# Side-chain swaps in a minibinder against a DUF3168 protein

The target is a DUF3168 domain-containing protein from Leptospira.

Target sequence: MKFEDIESVINKMILEVLKPEPPIPMILADQIVSSPVYPYGTYKVLELTQDSSKNASKWIQRIDSESFKEISRRNQKTIISISFLHDSSIATCWDFCERAMDWFDSLEGLIECEKFGVTPDVVSVSVQDKTVLTDAGVYDYKAGFDLLFKSRKYSEKQGESTASAPTVEFQEEA

Starting binder sequence: SSEVERIIARMQEAARSARLGDSSYFLLQQIEKAANSGKDPDSAEFIRLAREALEIFEERVREDQQ

Predicted complex (target, then binder):
Amino acid sequence: MKFEDIESVINKMILEVLKPEPPIPMILADQIVSSPVYPYGTYKVLELTQDSSKNASKWIQRIDSESFKEISRRNQKTIISISFLHDSSIATCWDFCERAMDWFDSLEGLIECEKFGVTPDVVSVSVQDKTVLTDAGVYDYKAGFDLLFKSRKYSEKQGESTASAPTVEFQEEA
Amino acid sequence: SSEVERIIARMQEAARSARLGDSSYFLLQQIEKAANSGKDPDSAEFIRLAREALEIFEERVREDQQ
């Protein structure tokens, strides 16, 4: 999964979940930048897990009469943390979390994410309150959830011609 | 058979022939569930969503065959 695909999914999510209201800023968490004006959201990649090469699907694809390529497909799982922040309303943060989770669980959300090669998994998603009292004595209201993104990664290796014995034959159904 | 049934059958064939990963099966499963237990499987909205999903599956087939 490319980071660009994560950005695209997050941008599509925020464009849709607040309708008819305008979208709010969604920024990458833990950056050395000024925070947007409230309300806004953040996202963060917590973990990427990739299937081992032993679990990869592999096959040979002939390019032309004298050449071929080995294609390998691995499943990937990426854990994304999504949070919403507000200067006066924890209830708004929770509402935004619920709307986002509902979108990722909807047919519309699944279809849109698949356009970027992403399948969100919301089976075990829960919202957590992350509100802090700042040194200035004001609340920084925050709520968020972690979401699993499933995807596929393809890799290719150019093979030799049939006049040279091909490497080990790789044919496997997914 | 209804248009939704034809779309689902084409998605099932595309998923098998393209070696689509486990994640692509989830979308197909959700469309099948909605068609079988939804309020109106012949609604224009549901048919539109099913056609979009089919187009994604057919694009994946083309990508996997290249």

All structures here are computed, and whether a swap strengthens, weakens or preserves binding is likewise predicted rather than measured.

1. Is R19E bad news for the starting binder? No, it is predicted to be neither good nor bad. R19 sits in a binder loop with no lasting contact to the target. With glutamate there, a backbone hydrogen bond forms to target R73, but it brings no clear gain. The starting design remains the current lead.

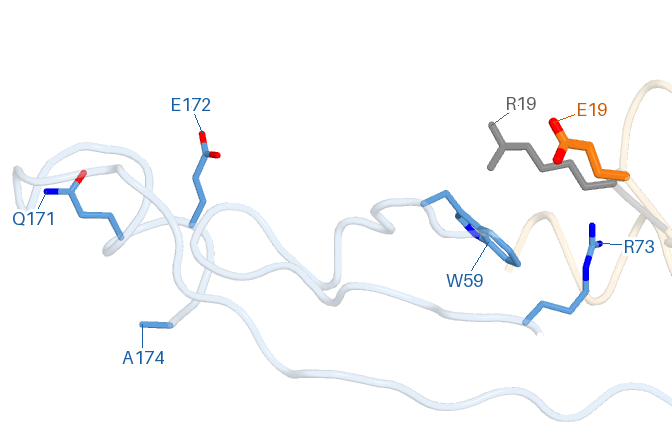
R19E near target W59 and R73, with the old side chain in gray, the new one in orange and target residues in blue. In every panel, a dashed line is a polar contact in that particular model; some don't hold up in repeat predictions, and the text doesn't count them.

2. Does the L49F variant bind better or worse than the current lead? Worse; predicted binding drops. L49, on the binder's third helix, rests against target E108 and I111. With phenylalanine, the binder cannot be placed reliably, so its new contacts are unknown. The rigid ring may be too bulky for a space that suits leucine.

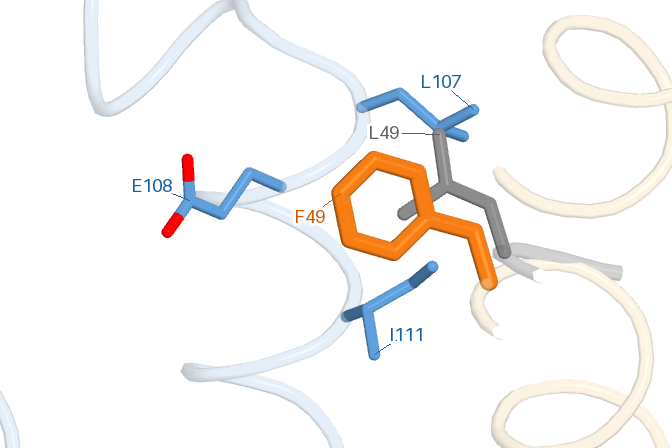
L49F with target L107, E108 and I111.

3. How does I31E rate as a change to binding? Very harmful, by prediction. I31, on the binder's second helix, makes a hydrophobic contact with target L107, and the glutamate variant has no dependable modelled position on the target. A likely reason is that a carboxylate pressed against leucine gives up water without finding a polar partner.

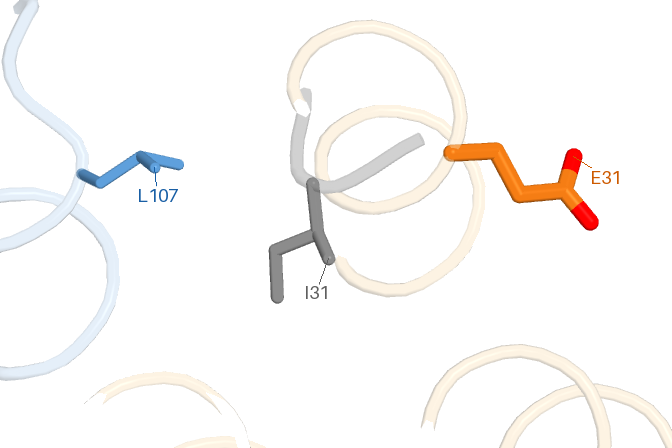
I31E beside target L107, with the variant laid onto the earlier design's pose.

4. Is K33R bad news for binding? No, the prediction is about the same. Neither lysine nor arginine at this position on the binder's second helix holds a contact with the target, and the swap preserves the positive charge. K33 stays.

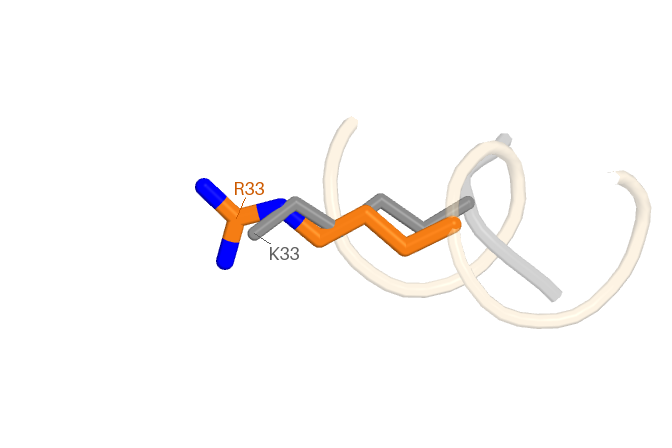
K33R, with no target residue close enough to draw.

5. Would the A35L variant bind better or worse than the current lead? Better; predicted binding improves. Position 35, on the binder's second helix, has no consistent target contact before or after, but binder L27 gains packing against target L110. The larger side chain may adjust how the helix sits, though the contacts do not establish a cause. This variant becomes the current lead.

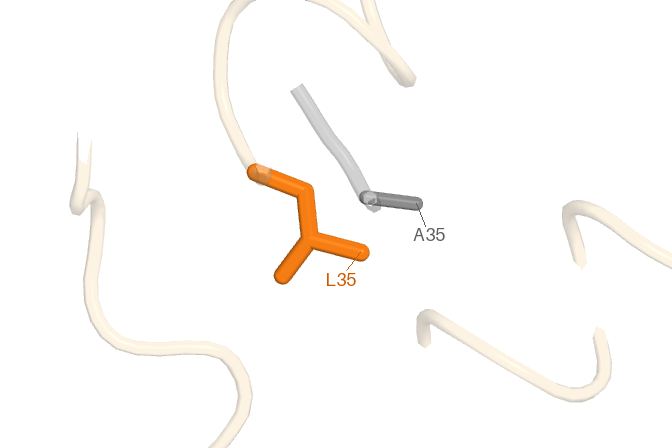
A35L, with no target residue near enough to show.

6. How should G21D be rated? Beneficial, according to the prediction. G21 lies in a binder loop and offers the target no side chain. Aspartate lies against target R152 and forms a salt bridge with it, while binder S23 gains a hydrogen bond to target T119. Giving the positive arginine a negative partner plausibly explains the gain. G21D joins A35L in the current lead.

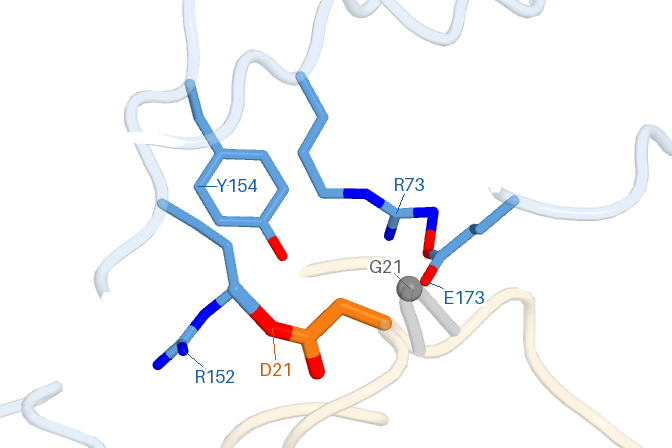
G21D with target R73, R152 and Y154, the old binder laid onto the new pose.

7. Does E52H spell bad news for binding? Yes, binding is predicted to weaken. E52, on the binder's third helix, sits near the like charge of target E112 but also forms a salt bridge with target K115. Histidine gives up both and touches target I111 instead. The bridge seems to be worth more than the relief from repulsion and the new packing, and E52 stays.

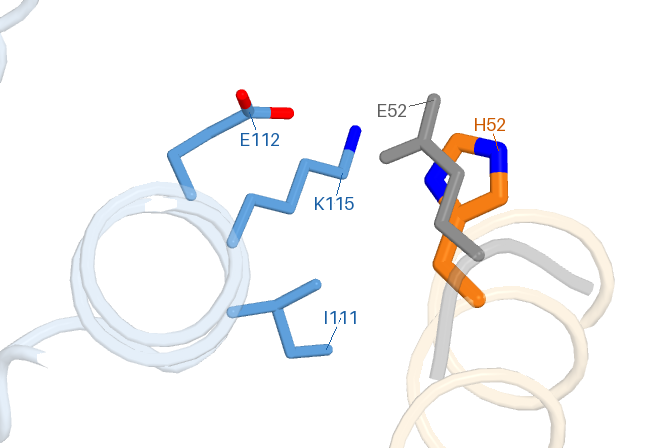
E52H among target I111, E112 and K115.

8. Is the I31L variant a better or worse binder than the current lead? Better; computed binding improves. Both side chains reach from the binder's second helix to target L107, and after the swap binder E52 also meets target I111. Leucine keeps the hydrophobic character that glutamate removed, and it branches farther from the backbone than isoleucine, which may suit the helix and the local fit. I31L is carried forward.

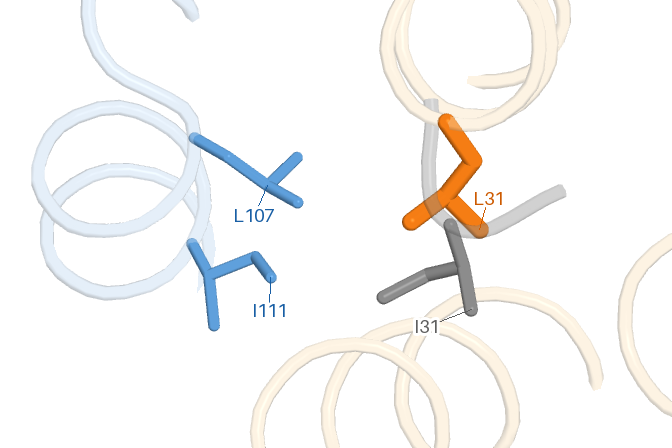
I31L with target L107 and I111.

9. What rating does Q65M earn? Neutral, as predicted binding hardly moves. Near the end of the binder's third helix, neither glutamine nor methionine engages the target in a lasting way. Binder D21 stops packing against target R152, and binder S23 loses its hydrogen bond to target T119, which suggests that those particular contacts are dispensable. The swap is not kept.

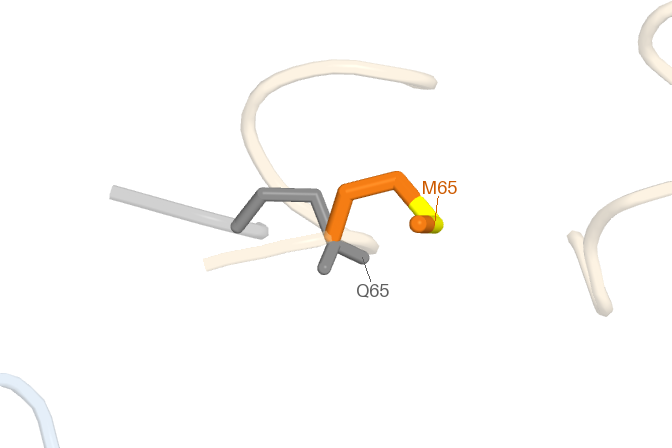
Q65M, with no target residue within drawing range.

10. Is D21P bad news for the binder? Yes, very bad news for predicted binding. In the current lead, loop residue D21 lies against target R73 and R152 and forms a salt bridge with the latter. Proline only grazes these arginines. Binder L27 and R60 gain contacts with target E114, but binder S23 parts from target T119 and binder E52 from target I111. The lost charge probably hurts, and proline's constrained backbone may also distort the loop.

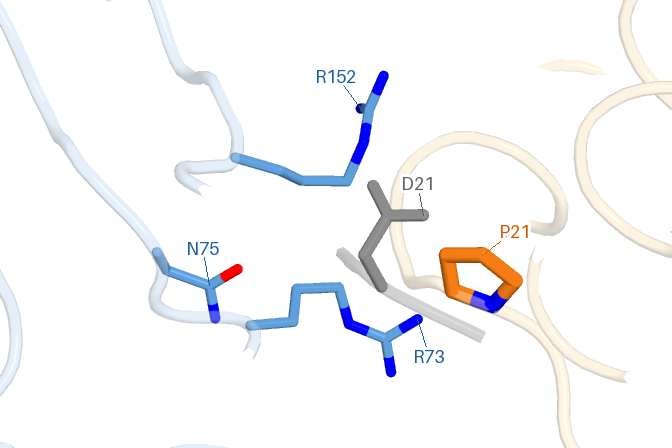
D21P with target R73, N75 and R152.

11. Does the Q30I variant hold the target better or worse than the current lead? Worse; modelled binding falls. Q30, on the binder's second helix, contacts target L110, and isoleucine reaches target L107 as well. However, binder L27 shifts from target L110 to E114, binder S23 loses its hydrogen bond to target T119, and binder E52 leaves target I111. The added hydrophobic contact may come at the expense of the surrounding fit, and Q30 stays.

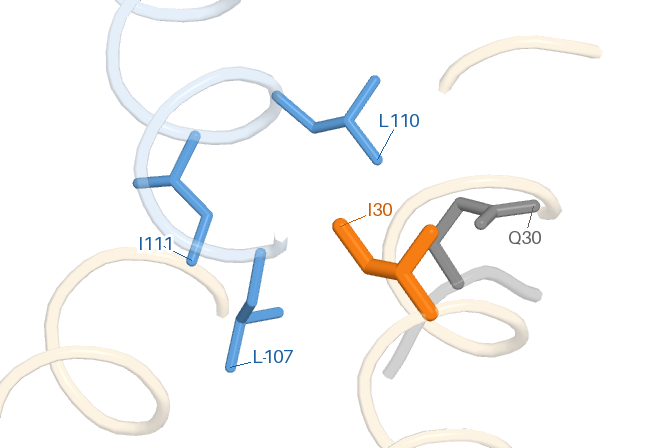
Q30I beside target L107, L110 and I111.

12. How does D21L rate as a modification? Harmful, the prediction says. Leucine in this binder loop still nestles against target R73 and R152 but cannot form the salt bridge. Other contacts shift, including a new hydrogen bond from binder S24 to target R152, without making up the loss. Charge therefore appears to matter beyond packing alone, while the retained packing may explain why leucine costs less than proline.

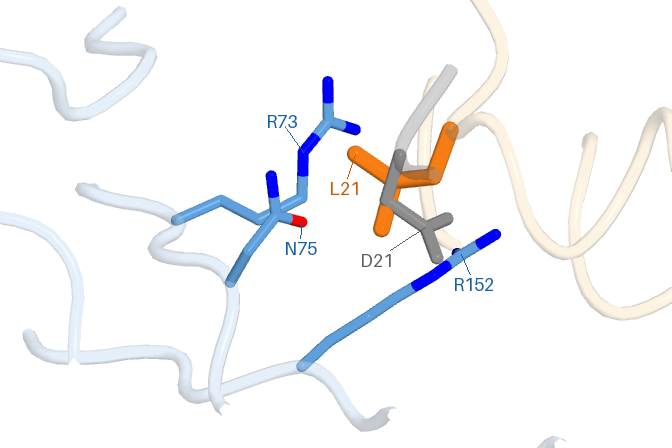
D21L alongside target R73, N75 and R152.

13. Would D22H be bad news for binding? Yes, predicted binding falls sharply. D22, at the start of the binder's second helix, sits against target N75 and hydrogen-bonds to it. Histidine loses that hold and merely brushes target K150, while binder E52 slips off target I111. The short carboxylate probably meets N75 in a geometry that the larger ring cannot reproduce.

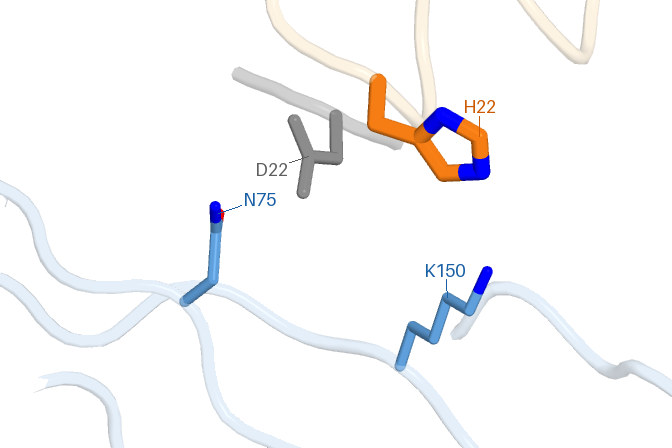
D22H with target N75 and K150.

14. Set against the current lead, does the E52W variant bind better or worse? Far worse, by prediction. On the binder's third helix, tryptophan keeps the contact with target I111 and leans on target K115, but the salt bridge to that lysine is gone. Elsewhere, binder K33 gains a bridge to target D105, and binder D21 loses packing with target R152. As with histidine, losing the K115 bridge is a likely cause, and the greater bulk may add to the penalty.

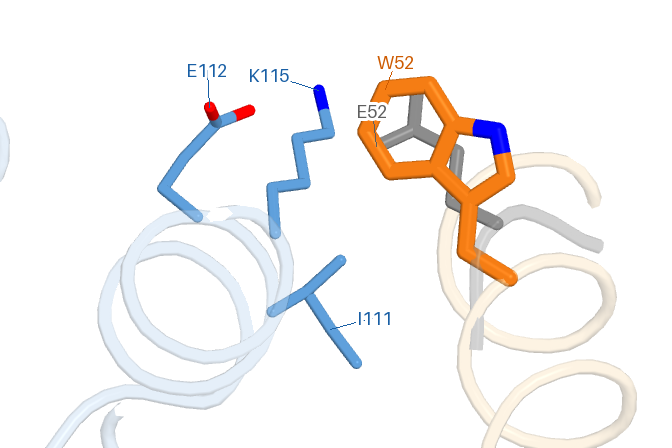
E52W among target I111, E112 and K115.

15. How should D64E be rated for binding? Neutral, on the computed comparison. D64, late in the binder's third helix, forms a salt bridge with target R73 and a hydrogen bond with target Y154. The longer glutamate keeps both but loses the packing and backbone hydrogen bond with target W59. Either acid seems adequate here, and the current lead retains D64.

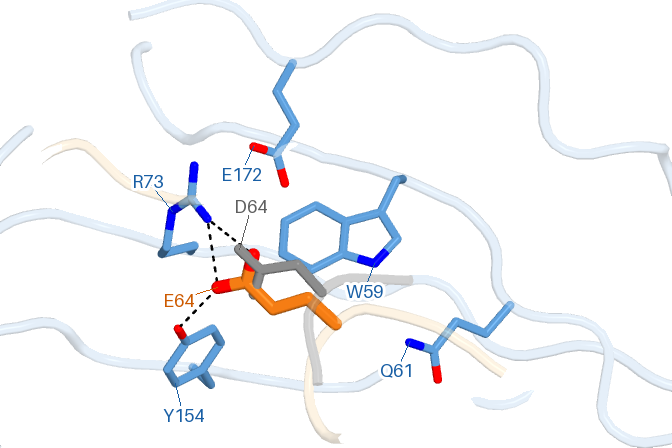
D64E near target W59, R73 and Y154.

16. Is I56L bad news for binding? No, it is predicted to be good news. I56, on the binder's third helix, contacts target E114, while leucine also reaches target I111. Binder D21 and S24 gain hydrogen bonds to target N75 and R152, respectively, and binder L27 meets E114. In exchange, binder S23 leaves target T119 and D21 loses its packing against R152. Better coverage of hydrophobic I111 may drive the gain, though the wider rearrangement could contribute. I56L enters the current lead.

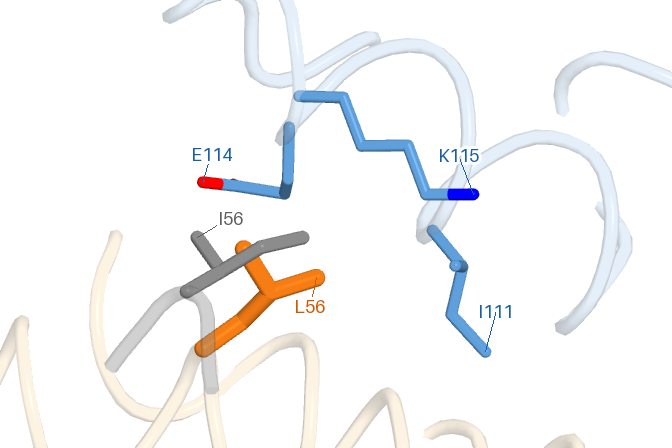
I56L with target I111, E114 and K115.

17. Would the A34P variant bind better or worse than the current lead? Much worse; predicted binding drops steeply. A34, on the binder's second helix, only skims target L107, and proline makes no stable contact. Amid other gains and losses, the hydrogen bonds from binder D21 to target N75 and from binder S24 to target R152 disappear. Proline lacks the backbone amide hydrogen that a helix relies on, so it probably disturbs the helix carrying much of the interface.

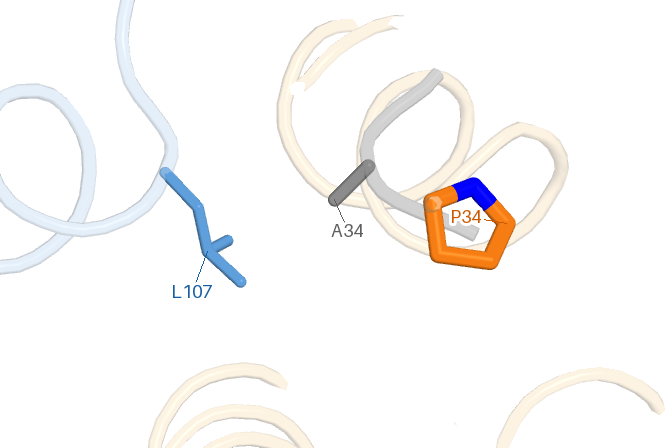
A34P beside target L107.

18. How does S24T rate as a change to binding? Harmful, according to the prediction. Serine and threonine both hydrogen-bond from the binder's second helix to target R152. Binder S23 regains packing with target T119, but binder F26 loses target D121, and binder Q30 loses both its packing with target L107 and its hydrogen bond to the backbone of target D105. Threonine's extra methyl group may nudge the helix and loosen contacts farther along it. S24 stays.

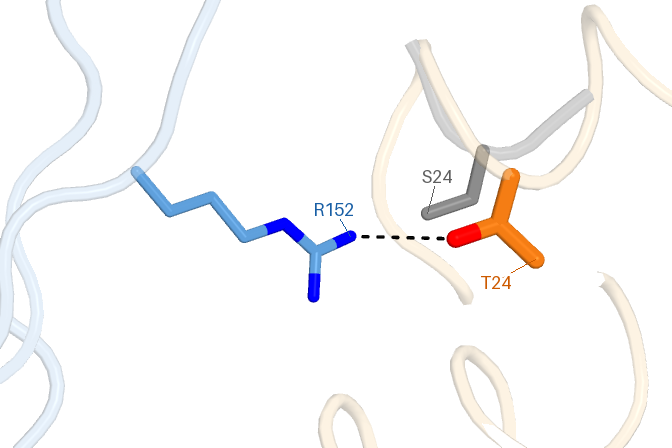
S24T with target R152.

The best design overall is variant 16, which carries G21D, I31L, A35L and I56L. It is predicted to bind far better than the starting design, and its interface is modelled with confidence.

Final binder sequence: SSEVERIIARMQEAARSARLDDSSYFLLQQLEKALNSGKDPDSAEFIRLAREALELFEERVREDQQ

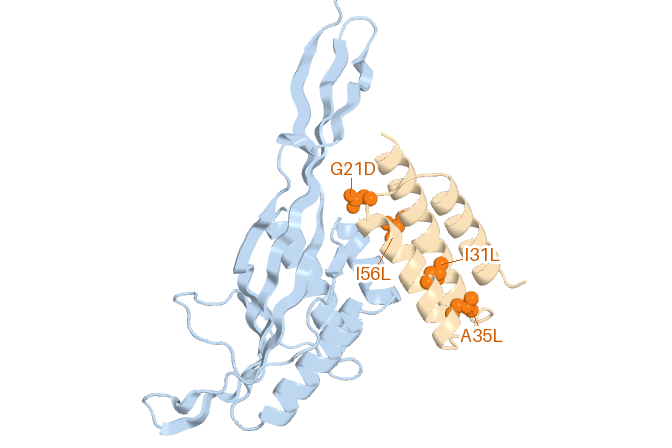
The whole final complex, with the target in pale blue, the binder in pale orange and side chains that differ from the start as orange spheres.

The predictions favor a binder that covers target L107, L110 and I111 with well-fitted nonpolar side chains, supplied here by binder F26, L27, L31, F46, L49, A53 and L56. Shape matters: leucine is preferred to isoleucine at binder positions 31 and 56, and to phenylalanine at 49. Leucine is also favored over alanine at 35, apparently through an indirect effect.

Around that patch, the predictions favor acids facing the target's basic and polar residues: binder D21 with target R152, binder D22 in the position where it can meet target N75, and binder E52 with target K115. Either acid serves at binder position 64, while serine is preferred to threonine at 24 and glutamine to isoleucine at 30. The swaps tried at binder positions 19, 33 and 65 make little predicted difference.

The changes expected to weaken binding include a negative charge at binder position 31, proline at 21 or 34, and aromatic rings at 22, 49 or 52. At both 21 and 52, the predictions favor keeping a salt bridge over replacing it with packing alone.